# A minibinder at the helical face of DinB

## The starting interface

The starting design is a 65-residue, three-helix minibinder against damage-inducible protein DinB from Flavobacteriaceae. All structures and changes in binding described here are computed, not measured.

Target sequence: MQNIYRKGAIGALTDEYEKALNELKTLLLKIPNAEFMKIYNKEAEKDFQSIKNIVLHVVRSGYVYANHIRKRFGNSYVVYEIEIDNINQGVLELDKMFDYTVKTFEDKWLLTDDELLNTLIKTSWSTYDLEGIIEHAIVHILRHRLQIEKMINKYQIS

Starting design: MDKEELKEQLKAFLKLLKKRAKYKKENNSEAYDAIQDFIEELEMLLEFIDDDDDDIDDDKFEKFH

Structure prediction before any mutation:
Amino acid sequence: MQNIYRKGAIGALTDEYEKALNELKTLLLKIPNAEFMKIYNKEAEKDFQSIKNIVLHVVRSGYVYANHIRKRFGNSYVVYEIEIDNINQGVLELDKMFDYTVKTFEDKWLLTDDELLNTLIKTSWSTYDLEGIIEHAIVHILRHRLQIEKMINKYQIS
Amino acid sequence: MDKEELKEQLKAFLKLLKKRAKYKKENNSEAYDAIQDFIEELEMLLEFIDDDDDDIDDDKFEKFH
């Protein structure tokens, strides 16, 4: 059993990211698999028409954030084709994305606050410091978890 | 999920972000601008959670990507 929490500013944020993902996974495991896959909102954007699609969006976004970090440091990165056909696969893909994110911080755990602030990461939609893109990733999880909670209530999913 | 559990998580993270925003304001205005967007998003989520019937896929969250 390994329960060593992470060190430094990146470590603390990575622990918060893990917590947010764990709570999302706990929510998902309560949903019947047929309801997880079902299209409830055909008029919404494709990514948000079902709980499965929202989870797929979350997984893909997590890789996008990690890949922006990897690119900024000149590190190698991969673009995966991801399929989710049931809840257990959704949970697995979230775990794989988190592991990929943790590996992105290899040899970066001890960066100081000043080094974090001086590492600017430009995306097509905004510019972040290194701490900031991780903060964004956590907020993104929390927003989509609330989105799923709202769908569960609206469509009485049980 | 209990609304109160999610509210407590959002409030805790909001408190962390506000503390970091103060540091960034003194040290990097670009970082400060970005974290203000995250704080605004969390504050909107807290308001949205209290509005029981609103759909989260409303246009008001599109800007947060």

The binder lays its first two helices along one target helix. Binder L6, L10, F13, L42, L45 and I49 cover a nonpolar strip formed by target I138, V139, L142 and L146. At one end, binder R20 and K24 pair with an acidic patch comprising target D113, D129, E131 and E135. Beside the strip, target R143 forms a salt bridge with binder E41 and touches F61 of the binder's third helix.

Each mutant is made from, and compared with, the parent sequence, meaning the best design so far.

## The flank around target R143 and K150

Under D52Q+F61Y, the interface is predicted to become much weaker. Binder loop residue 52 gives up a marginal contact with target K150, while Y61 rests on target R143 as the phenylalanine does. These small local differences do not readily explain the loss.

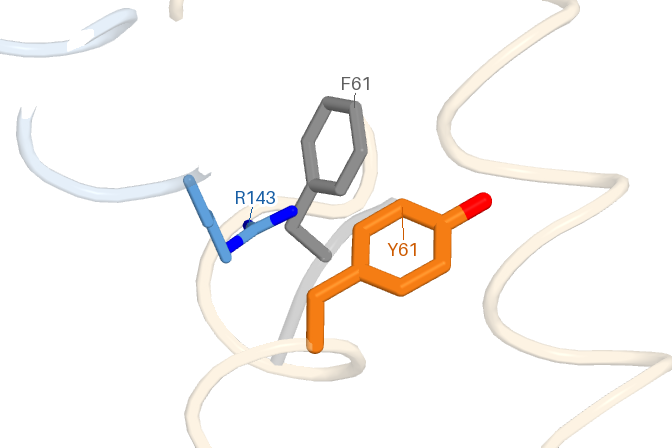
F61Y beside target R143, with the old side chain in gray, the new one in orange and the target residue in blue. Throughout, dashed lines are the polar contacts of just the one model drawn; a bond that most other predictions lack is treated as absent in the text.

Under A31G+E41R, modelled binding is much worse. The mutant cannot be placed reliably on the target. In the parent sequence, A31 touches target D129 and E41 pairs with target R143, so an arginine at 41 plausibly turns attraction into repulsion, although glycine may also loosen the loop.

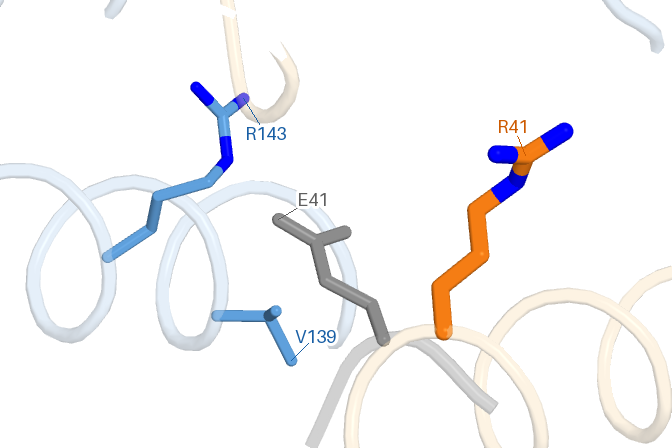
E41R laid onto the parent pose, with target V139 and R143.

For the F48V+I49E mutant, predicted binding deteriorates sharply, and no dependable pose emerges. The parent's F48 backbone hydrogen-bonds to target K150, and its I49 lies against target L146. A carboxylate beside that leucine is probably unfavorable, but neither swap is tested alone.

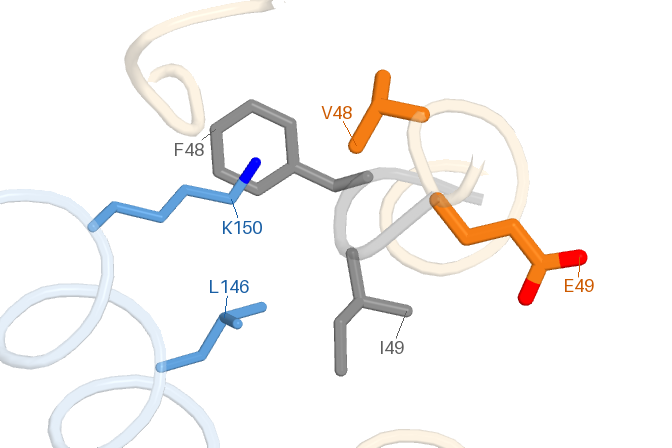
F48V+I49E with target L146 and K150.

The computed verdict on D51W+I56F is a large loss in affinity. Binder W51 keeps the backbone hydrogen bond to target K150, whereas F56 loses the isoleucine's packing against target L146 and Q147. The ring may not fit where the branched side chain sits.

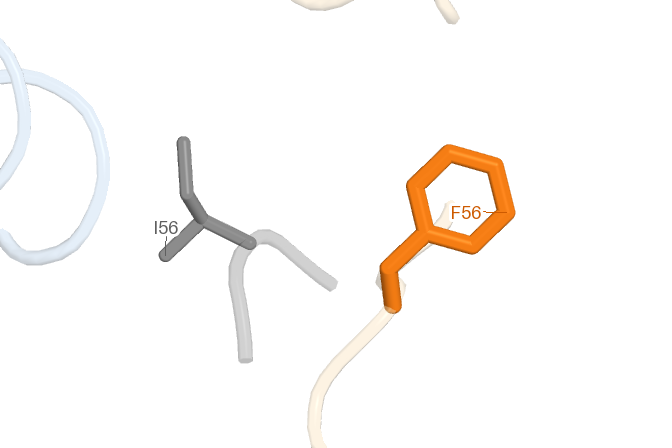
I56F, with the parent binder laid onto the mutant pose.

## The acidic patch and the binder's tail

The A31T+H65P mutant is classed as affinity-reducing in the prediction. Binder residue 31 moves from target D129 to T127 and Y128. The terminal proline packs against target W125 and makes backbone hydrogen bonds to target Y65 and H136, where histidine has only glancing contacts. These gains may be outweighed by lost salt bridges from binder R20 and K24 to target D113 and E131.

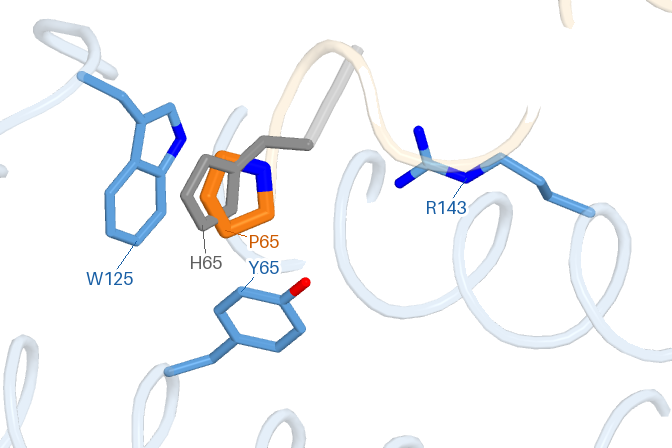
H65P with target Y65, W125 and R143.

The affinity of F13K+R20E is estimated to be far below that of the parent sequence, and its pose is uncertain. Binder F13 normally covers target I138 and V139, while binder R20 pairs with target D113 and E131. Both swaps look costly, one putting charge on the nonpolar strip and the other an acid among acids.

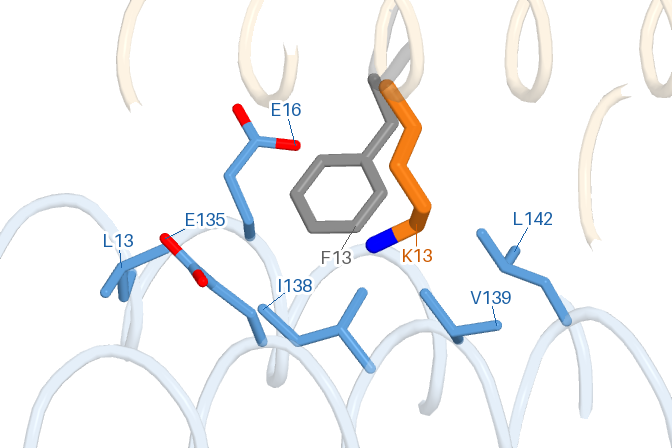
F13K laid onto the parent pose, with target residues including I138, V139 and L142.

Under K24N+H65Y, the interface is expected to weaken greatly. Binder K24 bridges to target D129, E131 and E135, but the short, neutral asparagine only grazes target L117 and D129. The new terminal tyrosine settles against target W125, apparently without compensating for the lost charge pairing.

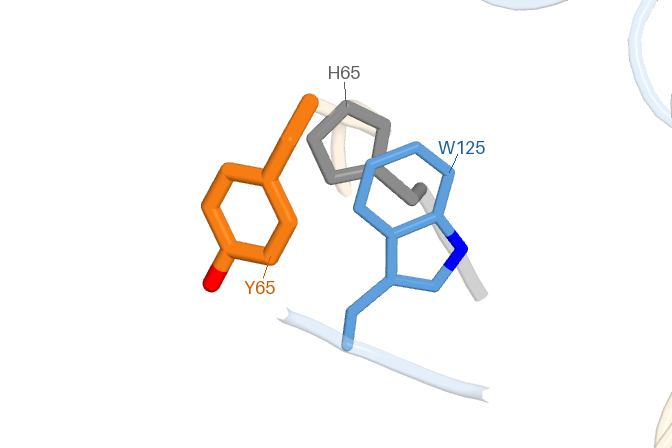
H65Y with target W125, the parent binder laid onto the mutant pose.

## The central helix and its margins

Under L45Y+D55Y, computed binding is far worse. Binder Y45 keeps the leucine's contact with target R143 but not with L146, and binder Y55 forfeits a salt bridge to target K154. The binder also shifts, perhaps to accommodate the larger ring at 45.

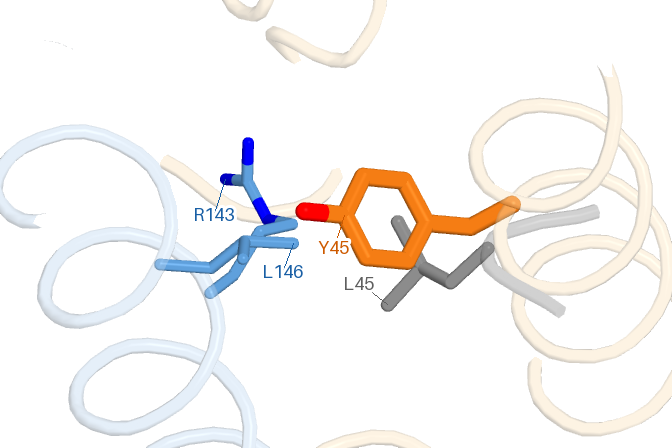
L45Y with target R143 and L146, the parent binder laid onto the mutant pose.

For the I39V+F61I mutant, predicted binding improves. Binder residue 39 has no lasting target contact before or after, so any effect there is presumably indirect. Binder residue 61 leaves target R143 for target F48 and H144, where a compact aliphatic group may fit well. Their contributions cannot be separated, and both swaps enter the parent sequence.

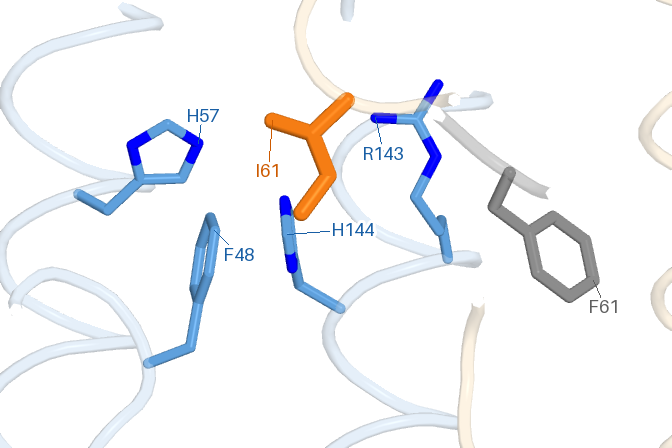
F61I with target F48, H57, R143 and H144, the previous binder laid onto the new pose.

The prediction for L16K+A31T is a large loss in affinity. Binder residue 16 exchanges packing on target E16 for a salt bridge, and binder T31 adds target T127 and Y128 to its D129 contact. Binder R20 and Y23, however, both release target D113. An exposed ion pair may be a poor replacement for leucine packing.

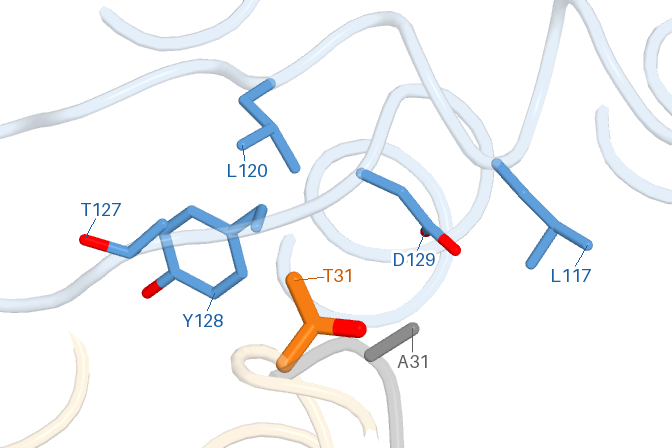
A31T with target L117, L120, T127, Y128 and D129.

The L6I+F48I mutant is computed to be strongly affinity-reducing. Binder I6 still touches target R145 and L146, but binder residue 48 loses its backbone bond to target K150 and the pose moves. Both swaps put β-branched residues into helices, which could disturb how they sit.

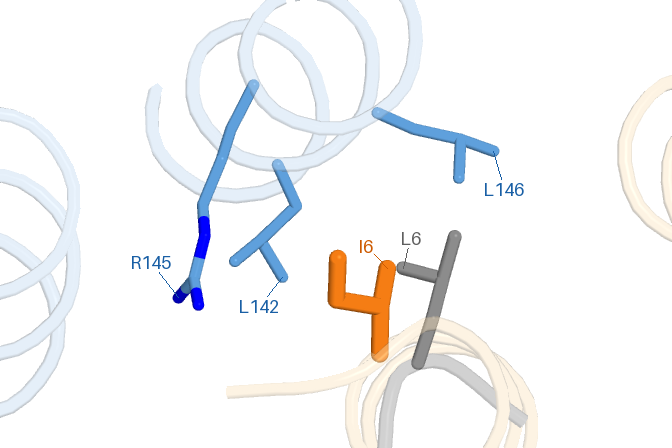
L6I with target L142, R145 and L146, the parent binder laid onto the mutant pose.

The estimated affinity of L42I+I56S is much lower than that of the parent sequence. Binder residue 42 stays on target V139, while S56 no longer reaches target L146 and Q147. As with phenylalanine at 56, the loss of isoleucine packing is a plausible contributor.

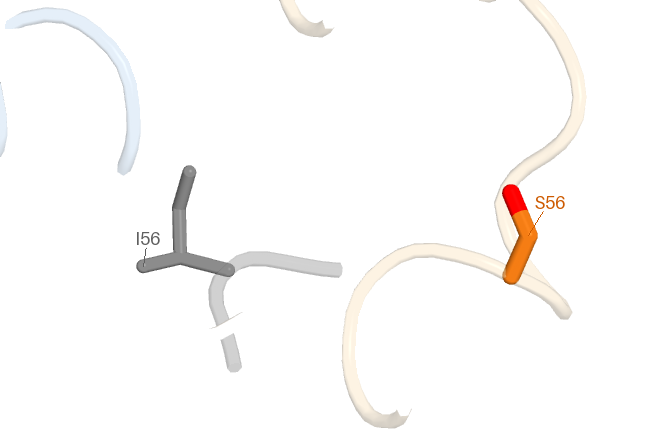
I56S, with the parent binder superposed on the mutant pose.

Under L17M+E41M, the modelled interface becomes much weaker. Binder M17 preserves the contact with target E135, but M41 loses both the packing on target V139 and the salt bridge to R143. Together with the E41R mutant, this suggests that the acid matters, though neither mutant isolates it.

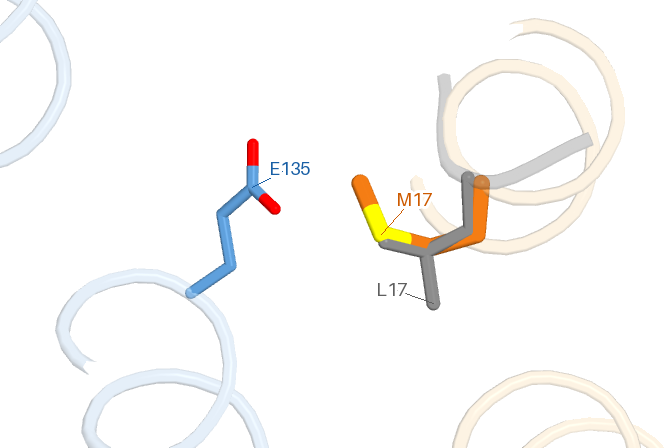
L17M with target E135, the parent binder laid onto the mutant pose.

Under F38L+D58F, binding is predicted to be better. Binder L38 retains target E135, H136 and V139 while giving up Y128 and G132. Binder residue 58 moves from target F48 to R143, L146 and Q147, where its new ring may extend the nonpolar cover. Either swap could be responsible, and both join the parent sequence.

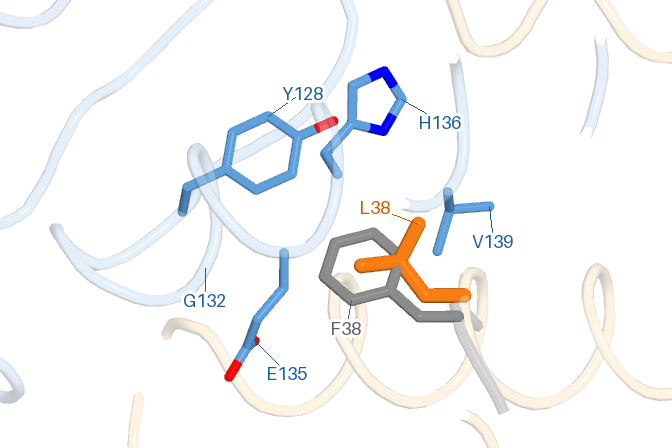
F38L with target Y128, G132, E135, H136 and V139.

## The binder's first helix and adjoining loop

For the M1V+E30Y mutant, computed binding remains about the same. The binder's first residue trades target E149 and I152 for target L27, and binder Y30 touches target L120 as the glutamate does. These peripheral positions appear tolerant.

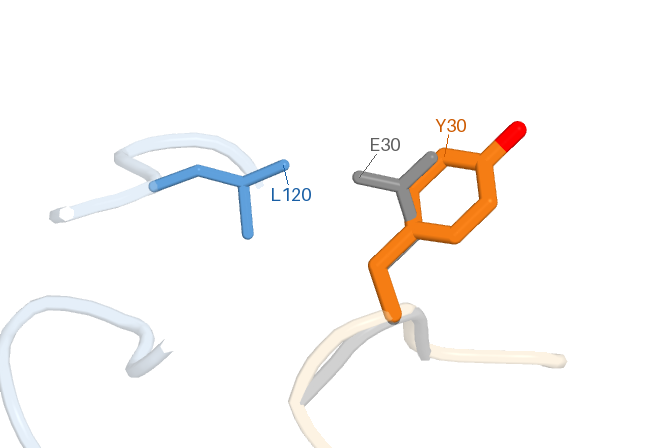
E30Y beside target L120.

The expected result of L6I+K24F is a loss in affinity. Binder F24 lies against target L117 and D129 but cannot make the lysine's salt bridges to the acidic patch. Binder I6 keeps target R145 and loses L146. Binder R20 picks up target D129 and E135, seemingly without making up the difference.

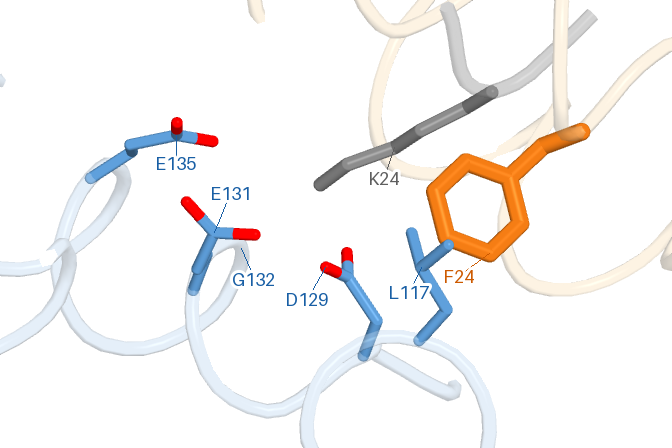
K24F with target L117, D129, E131, G132 and E135.

The A31T+F48I mutant is classed as roughly neutral in predicted affinity and is not retained. Binder T31 adds target T127, and binder I48 adds target L146 while keeping the backbone bond to K150. Both swaps occur in earlier weakened mutants, so those losses may reflect their partner swaps or the different parent sequence.

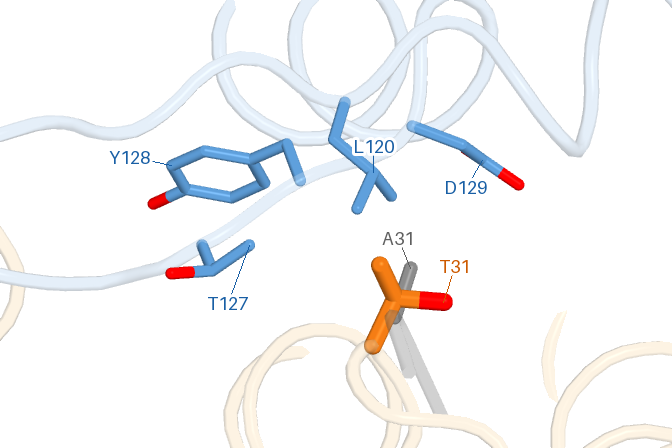
A31T with target L120, T127, Y128 and D129.

The affinity of Q9S+F48I is estimated to be close to that of the parent sequence, which stays in place. Binder S9 keeps the hydrogen bond to target E23 but lacks the glutamine's reach to target R145 and L142. Added packing of binder I48 on target L146 and K150 may offset this.

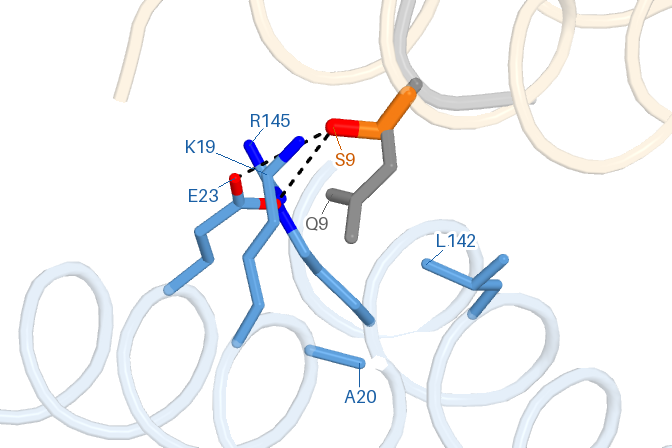
Q9S with target K19, A20, E23, L142 and R145.

Under L6I+A21L, the interface is predicted to become weaker. Binder I6 keeps target R145 and L146, and binder residue 21 makes no stable target contact in either form. Nearby binder K24 loses its salt bridges to target E131 and E135, possibly displaced by the added bulk. L6I may also contribute, since every mutant carrying it fares worse.

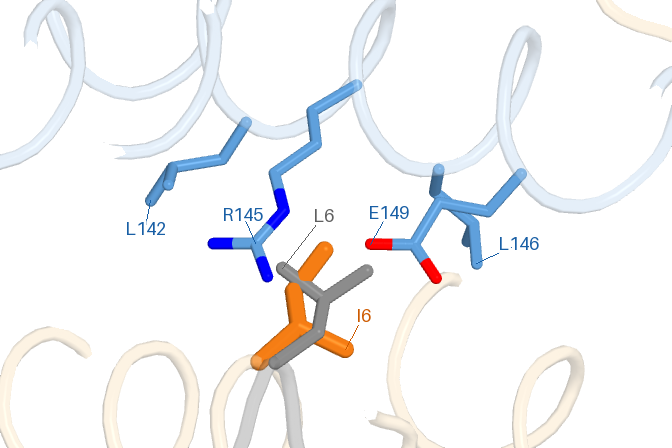
L6I with target L142, R145, L146 and E149.

## The interface as a whole

The best design carries F38L+I39V+D58F+F61I. It has a confidently modelled interface and is predicted to bind far better than the starting design.

Final sequence: MDKEELKEQLKAFLKLLKKRAKYKKENNSEAYDAIQDLVEELEMLLEFIDDDDDDIDFDKIEKFH

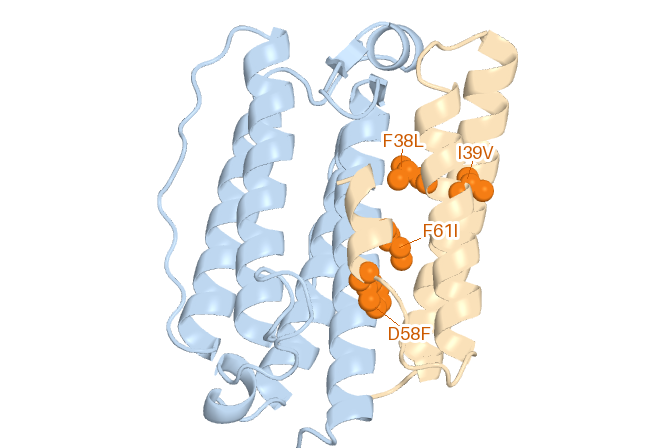
The final complex, with the target in pale blue, the binder in pale orange and the side chains changed from the start as orange spheres.

The predictions favor nonpolar cover over the target strip from I138 to L146, supplied by binder L6, L10, F13, L38, L42, L45 and I49. They also favor extending that cover with the third helix, where binder F58 and I61 both end up against target R143, although each arrives with a second swap. Around this core they favor complementary charge: long basic side chains at binder 20 and 24 for the acidic patch, and an acid at binder 41 for target R143. Binder E62 also pairs with that arginine and hydrogen-bonds to target H57, H140 and H144.

Binder positions 1, 9, 30, 31 and 48 tolerate the swaps tried in the final background. With the caution that all swaps come in pairs, the predictions disfavor charge at binder 13 or 49, tyrosine at 45, isoleucine at 6, phenylalanine or serine at 56, and removal or reversal of the charges at 20, 24 and 41.